# Reshaping a Nanobody Interface, One Mutation at a Time

The target is a bacterial ankyrin repeat domain-containing protein, and the binder is a nanobody. Residues are numbered sequentially along each chain shown.

Target sequence: MVKEFVIAAHGNLEKTKVMLAAEPGLVNATWDWGGGDFEQAIGGAGHMGRKDIADFLISQGARMDIFVAAMLGDLDLVKAWLQAQPHQATARGPHGIPLLVHAQMGAKNGVKEASGVVEFLQSMAASQKA

Starting nanobody, the first reference: QVQLVESGGGSAQPGGSLRLSCAVSGSTEDAFNWGWFRQAPGKQRELVARILPSVNIINYADSVKGRFTISRDNGWNTVYLQSNSLKPEDSAVYYCNVYSLAEEEDSLEEYWGQGTQVTVSS

Predicted complex (target, then binder):
């Protein structure tokens, strides 16, 4: 049940809706792919750049993280997270996928605000100095 | 750098089958998303199937679910799309695609093949 739901959230909005309606407890359920590779449904939507699925899950009570915020193009939230937790700039999301890649996937999938996060993250990496 | 070459396209009758192949060369250790897309004349390119290599997650477009199967060999030297129960609506140029991390990590690269034509007659 949990694995199938997490898989559905990677690209199938209608199946995600149907499964969650039948089992509301799935909204924040976590699947371990092995070796500590943990993923919630919203994490799959995040690295796949699926704003429609991410928005639906948030509307149903899914917890968000910096990776999803980056895909959604929420620059203010990404900045606030990095101010509070600077190490998240080098953290990796599900499957080891970097923060910048989440923003890039959002931008490639038409989330216009994600381009601003891409620019911010790239400028931050370029300016990292002693 | 990844290079992709599709093959296995051709003509089929309705209800027939074709097996598309994507020959993969170059470094694939940083690849994290493999897909098949298709584009019919005058239409937008659309996702057909995708697979995430680290966890073998597979997603299909609703229009092909139950009829098409994405797979790969153990070394990721070839990615396949087994296309069964073909319909005239499946006629398109089929492309394989890879998303990979750049050498300077934290950045995305995408690779596309040249495409292979699938034509399903009436």
């Amino acid at each position: 049940m949990v694995k199938e739901f997490v898989i559905a959230a990677h690209g199938n909005l209608e199946k995600t809706k149907v499964m969650l309606a039948a089992e509301p407890g799935l909204v924040n359920a976590t699947w371990d792919w092995g070796g500590g590779d943990f993923e919630q449904a919203i994490g799959g939507a995040g690295h796949m750049g699926r704003k429609d699925i991410a928005d639906f899950l948030i509307s149903q009570g899914a917890r968000m993280d910096i990776f999803v915020a980056a895909m959604l193009g929420d620059l203010d939230l990404v900045k606030a997270w990095l101010q509070a937790q600077p190490h998240q700039a080098t953290a990796r999301g599900p499957h080891g996928i970097p923060l910048l890649v989440h923003a890039q996937m959002g931008a490639k999938n038409g989330v216009k605000e994600a381009s601003g996060v891409v620019e911010f993250l790239q400028s931050m990496a370029a300016s990292q100095k002693a | 750098q990844v290079q992709l070459v599709e093959s296995g396209g051709g003509s089929a009758q309705p209800g027939g089958s074709l097996r598309l192949s994507c020959a993969v060369s170059g470094s694939t250790e940083d690849a994290f998303n493999w897909g098949w897309f298709r584009q019919a004349p005058g239409k937008q390119r659309e996702l057909v199937a995708r697979i995430l290599p680290s966890v073998n997650i597979i997603n299909y477009a609703d229009s092909v679910k139950g009829r098409f199967t994405i797979s790969r060999d153990n070394g990721w030297n070839t990615v396949y799309l087994q296309s069964n129960s073909l319909k005239p609506e499946d006629s398109a140029v089929y492309y394989c695609n890879v998303y990979s991390l750049a050498e300077e990590e934290d950045s995305l690269e995408e690779y596309w093949g040249q495409g292979t034509q699938v034509t399903v007659s009436s």

The structures here are computed models, and every reported effect on binding likewise comes from a computed interface score, not from an experiment.

## CDR2 and CDR3 side by side

The first candidate carried two mutations, R50K in CDR2 and L101N in CDR3. It scored far below the reference, which stayed unchanged. In the reference, the binder's Arg50 lay against the target's helical Met48, while its Leu101 packed on Pro98, in a target strand. Neither new side chain had a placement the model could trust. Polar Asn is probably a poor partner for nonpolar Pro98, but the two mutations came together, so the loss cannot be assigned to either.

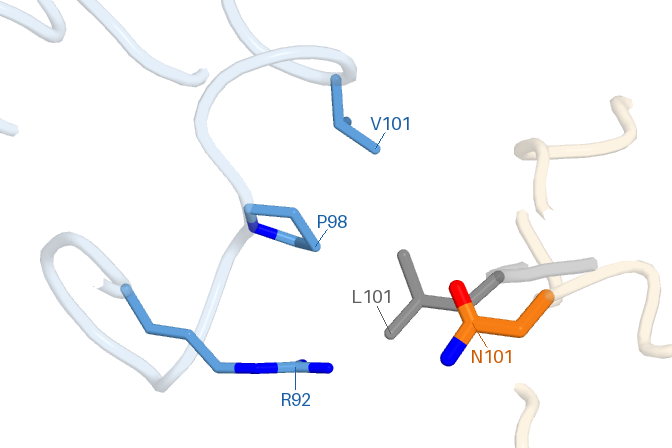
Close-up of L101N laid onto the earlier design's pose, with the old side chain gray, the new one orange and target residues Arg92, Pro98 and Val101 blue. The close-ups each come from a single predicted structure, whose polar contacts are dashed; the text counts only contacts that most of the models share.

Next came V55L and N59E, both in CDR2. Computed binding went down, and neither mutation was kept. The binder's Val55 had packed on Trp33 and His95 of the target, and its Asn59 on His10, near one end of the target chain. The model gave no dependable position for Leu55 or Glu59, so the contacts do not show what went wrong. One possibility is that the added bulk at 55 and the new negative charge at 59 both fit poorly, though the pair leaves their shares unknown.

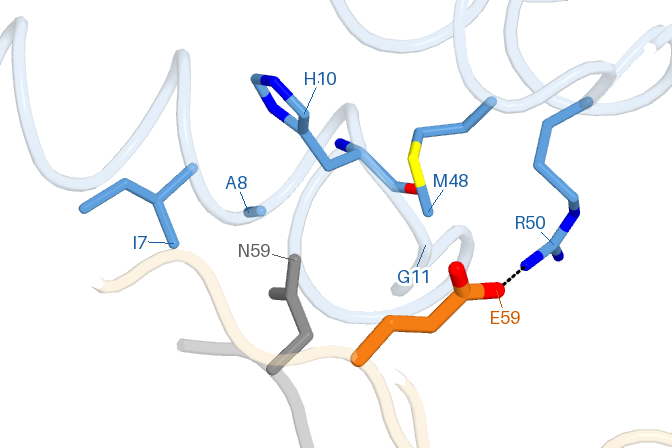
Close-up of N59E, with target residues including Ile7, His10, Gly11 and Met48.

The third candidate had a single mutation, L108F, in CDR3. It was predicted to weaken binding, and Leu108 remained in the reference. That leucine did two jobs: its side chain packed on the target's Gln104 and Lys108, both in a helix, and its backbone made a hydrogen bond to Gln104. With Phe, no placement was reliable enough to say whether either survived. Since Phe is also hydrophobic, its larger, flat ring is the likelier problem.

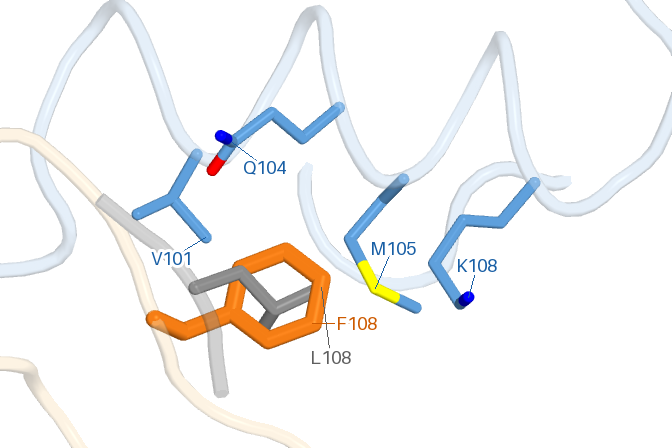
Close-up of L108F, with target residues Val101, Gln104, Met105 and Lys108.

R50K then returned, this time paired with S107N in CDR3. The candidate scored below the reference, so Arg50 and Ser107 both stayed. Ser107 is a small residue that packed on the target's helical Leu100, and Arg50 still lay on Met48. The new Lys and Asn were both left without a trustworthy pose. Asn is bulkier than Ser and may crowd this spot, but R50K was present too, and its own effect is still not isolated.

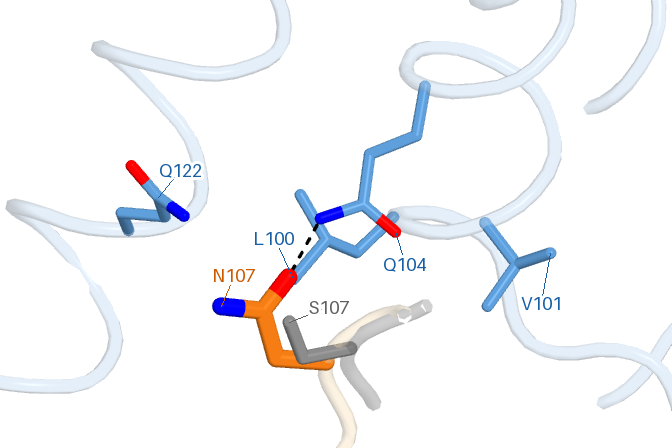
Close-up of S107N, with target residues Leu100, Val101, Gln104 and Gln122.

The following candidate changed one CDR2 residue, L52M. Computed binding held about level, and the reference was left as it was. Leu52 had packed on the target's His47, in a helix; Met52 kept that contact and also reached His95, in a loop. The extra contact brought no computed gain. Both side chains are flexible, nonpolar and similar in size, which probably explains why the swap was tolerated.

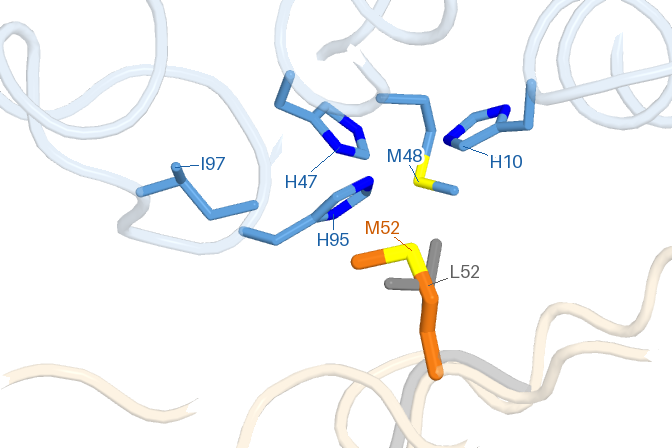
Close-up of L52M, with target residues including His10, His47, Met48 and His95.

## Along CDR3

L101Y put an aromatic residue at the CDR3 position where Asn had appeared earlier. It too was predicted to weaken binding, and Leu101 was retained. The reference contact was again Leu101 against the target's Pro98, and Tyr101 could not be placed with confidence. This time the mutation stood alone, so the drop belongs to it. Tyr is larger than Leu and carries a polar hydroxyl, either of which could disturb a compact nonpolar contact.

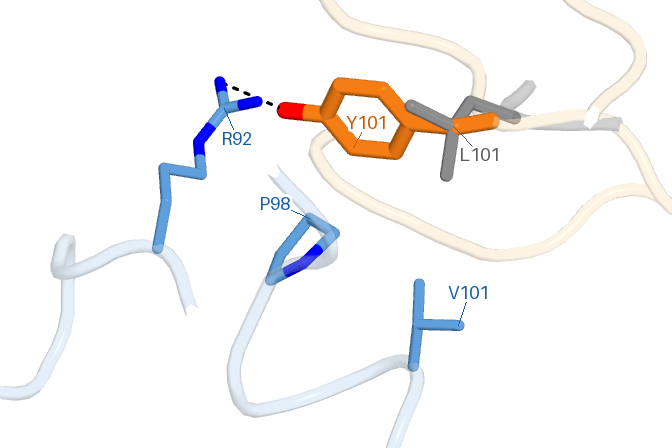
Close-up of L101Y, with target residues Arg92, Pro98 and Val101.

A few residues further along CDR3, the next candidate carried D106K. It scored below the reference, and Asp106 stayed in place. Asp106 also packed on the target's Pro98, an uncharged residue that cannot form a salt bridge with it. Replacing it with Lys reversed the charge and lengthened the side chain, but the model did not settle on a position for it. A likely reading is that a long charged group gains little beside proline.

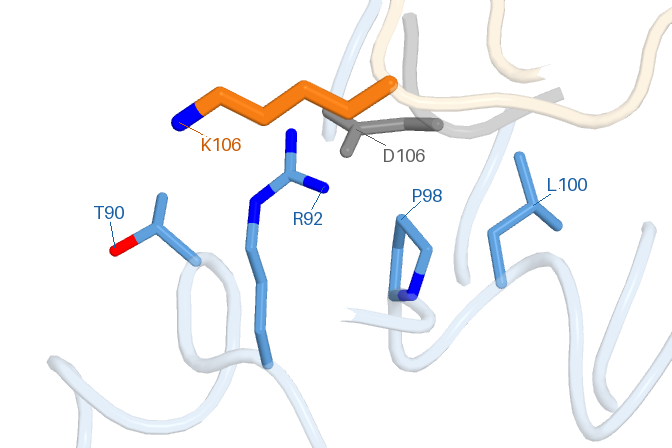
Close-up of D106K, with target residues Thr90, Arg92, Pro98 and Leu100.

L108V revisited the CDR3 residue already tried as Phe. Computed binding went down sharply, and Leu108 was kept once more. The side chain at stake was the one packed on the target's Gln104 and Lys108, next to the backbone hydrogen bond to Gln104. Val108 had no dependable pose, so the fate of those contacts is unclear. Val is hydrophobic but shorter than Leu, and Phe is larger, so size and shape seem to matter here as well as greasiness.

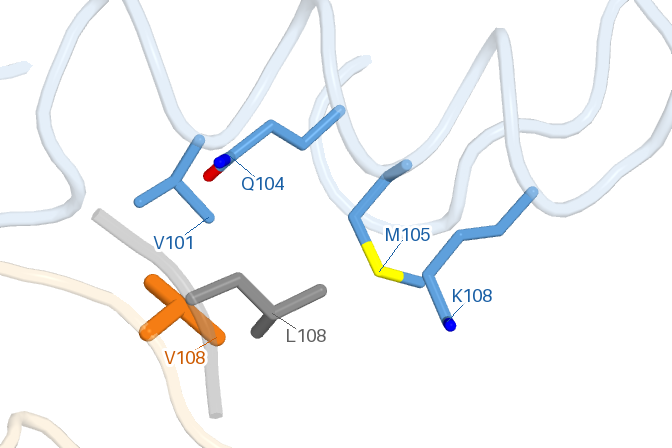
Close-up of L108V laid onto the earlier design's pose, with target residues Val101, Gln104, Met105 and Lys108.

S107F replaced the small CDR3 serine with a large aromatic residue. The candidate scored far below the reference, and Ser107 remained. In the reference this residue packed on the target's Leu100. A greasy ring might seem a natural match for leucine, yet the model found no convincing place for it. The likeliest explanation is a lack of room, with the size of Phe outweighing its hydrophobic character.

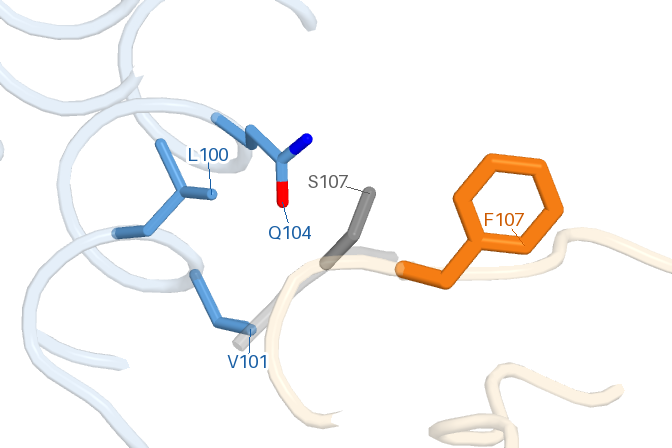
Close-up of S107F laid onto the earlier design's pose, with target residues Leu100, Val101 and Gln104.

## Ile57 of CDR2 and the later part of CDR3

Two distant mutations were combined next: I57A in CDR2 and E110G in CDR3. Together they were predicted to weaken binding severely, and neither was carried forward. Ile57 had packed on three target residues, Ile7, His10 and Trp33, while Glu110 had formed a salt bridge with Lys108. Neither replacement was placed reliably. Ala offers much less nonpolar surface than Ile, and Gly has no charge to offer Lys108, so both changes plausibly hurt, in proportions this pair cannot reveal.

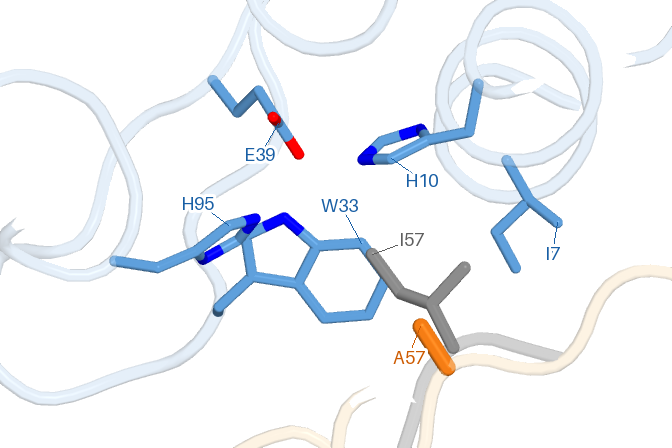
Close-up of I57A laid onto the earlier design's pose, with target residues including Ile7, His10, Trp33 and His95.

S107R brought a long, positively charged side chain to position 107 of CDR3. Computed binding again fell a long way, and the reference kept its serine. As before, the residue being replaced was the one resting on the target's Leu100, and the model gave Arg107 no settled position. Asn, Phe and Arg differ in polarity and charge but are all bigger than Ser, which makes size the simplest shared explanation.

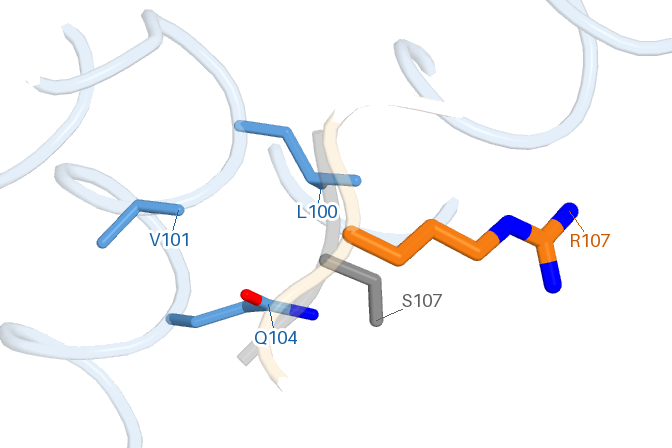
Close-up of S107R, with target residues Leu100, Val101 and Gln104.

E110Y changed the CDR3 glutamate on its own. It scored far below the reference, so Glu110 stayed. What the reference had here was the salt bridge between the binder's Glu110 and the target's Lys108. Tyr110 could not be positioned with confidence, but it has no negative charge with which to pair with lysine. Losing that charge is the probable cause, and the result supports a real role for Glu110, which the earlier pair had left uncertain.

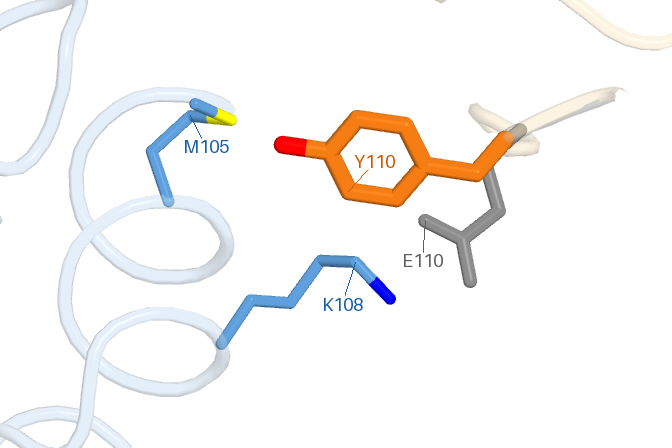
Close-up of E110Y laid onto the earlier design's pose, with target residues Met105 and Lys108.

D106L returned to the CDR3 position where Lys had been tried. Computed binding went up by a wide margin, and the mutation was carried forward into a new reference. Asp106 had packed only on the target's Pro98; Leu106 kept that contact and added Thr90, in a neighboring helix. Elsewhere, the binder's Glu103 gained a salt bridge with Arg92, and Leu108 now packed on Val101. A nonpolar side chain probably suits the proline better than either charged one did.

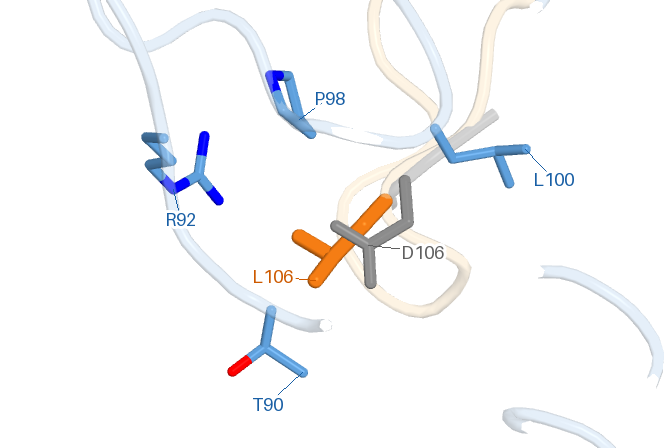
Close-up of D106L, with target residues Thr90, Arg92, Pro98 and Leu100.

## CDR1 and the start of CDR3

With Leu106 in place, the next candidate added N33L in CDR1. It scored above the reference and replaced it, so both leucines were carried on. Asn33 had made only slight contact with the target's Met48, whereas Leu33 packed on Met48 and Met105, two helical residues. Neighboring Phe32 gained contacts with His47 and Met105, while Leu52 lost one with Met48. Exchanging a polar side chain for a nonpolar one between two methionines is the likely source of the gain.

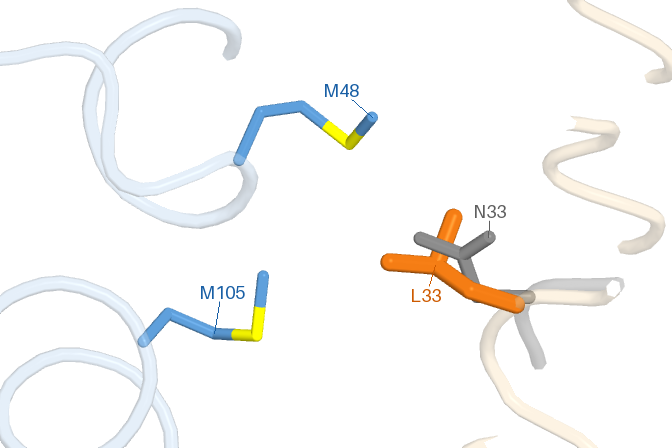
Close-up of N33L, with target residues Met48 and Met105.

Another pair followed: D30R in CDR1 and Y99L at the start of CDR3. It was predicted to strengthen binding, and both mutations joined the reference. The contacts do not explain why. Tyr99 had packed on the target's Met105 and Lys108, and Leu99 packed on the same two residues. Residue 30 had no steady contact with the target as Asp or as Arg. The gain therefore belongs to the pair, with no way to divide it.

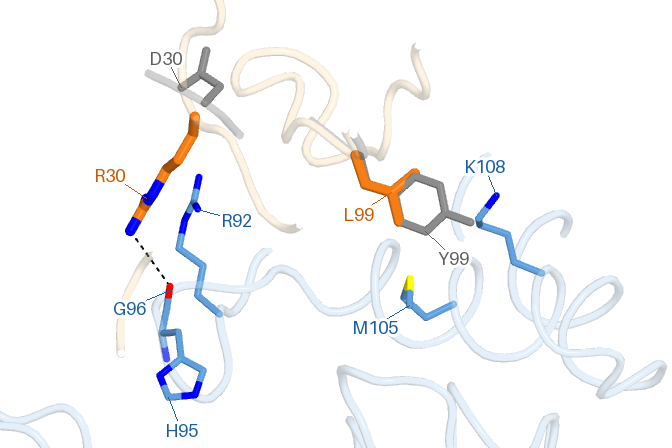
Close-up of Y99L and D30R, with target residues including Arg92, His95, Met105 and Lys108.

The last candidate carried F32L, in CDR1. Computed binding dropped steeply, and Phe32 was kept. In the reference, Phe32 packed on four target residues: His47, Ile97, Val101 and Met105. Leu32 held on to Ile97 alone. Ser107 also shifted, gaining a contact with Leu100 but losing its hydrogen bond to Gln104. Leu is nonpolar too, so the broad aromatic ring of Phe is probably what spans this patch.

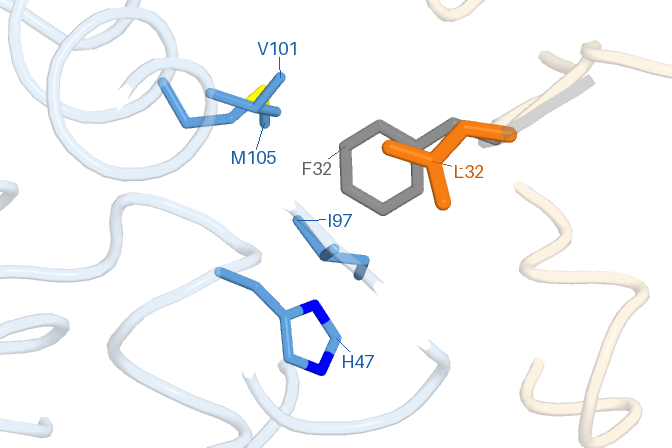
Close-up of F32L, with target residues His47, Ile97, Val101 and Met105.

The best design overall was therefore the starting nanobody with D30R, N33L, Y99L and D106L, and it scored far above the start.

Final nanobody: QVQLVESGGGSAQPGGSLRLSCAVSGSTERAFLWGWFRQAPGKQRELVARILPSVNIINYADSVKGRFTISRDNGWNTVYLQSNSLKPEDSAVYYCNVLSLAEEELSLEEYWGQGTQVTVSS

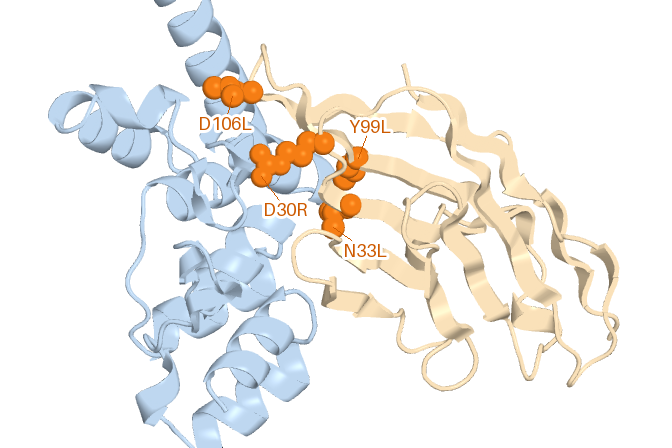
The whole final complex, with the target pale blue, the binder pale orange and the side chains that differ from the start shown as orange spheres.

## What this target wants from a binder

The predictions favor a mostly nonpolar interface, fastened by a few polar and charged contacts. In CDR1, they favor Phe at 32, spread over His47, Ile97, Val101 and Met105, and Leu at 33, against Met48 and Met105.

In CDR3, Leu is favored at 106, beside Thr90 and Pro98, where Asp and Lys both scored lower. Leu also looks best at 108, since Phe and Val each lost ground, and at 101, where Tyr failed alone and Asn failed in a pair. Position 107 should stay small: Phe and Arg were both heavily penalized. Glu110 is worth keeping for its salt bridge with Lys108.

Other lessons are softer. Ile57, Val55 and Asn59 changed only in losing pairs, so keeping them is prudent rather than proven. The same caution applies to Arg50. Position 52 accepts Leu or Met, and the benefit of Arg30 and Leu99 is known only for the two together.

Above all, the predictions advise against bulk at 107, charge beside Pro98 at 106, and the loss of negative charge opposite Lys108.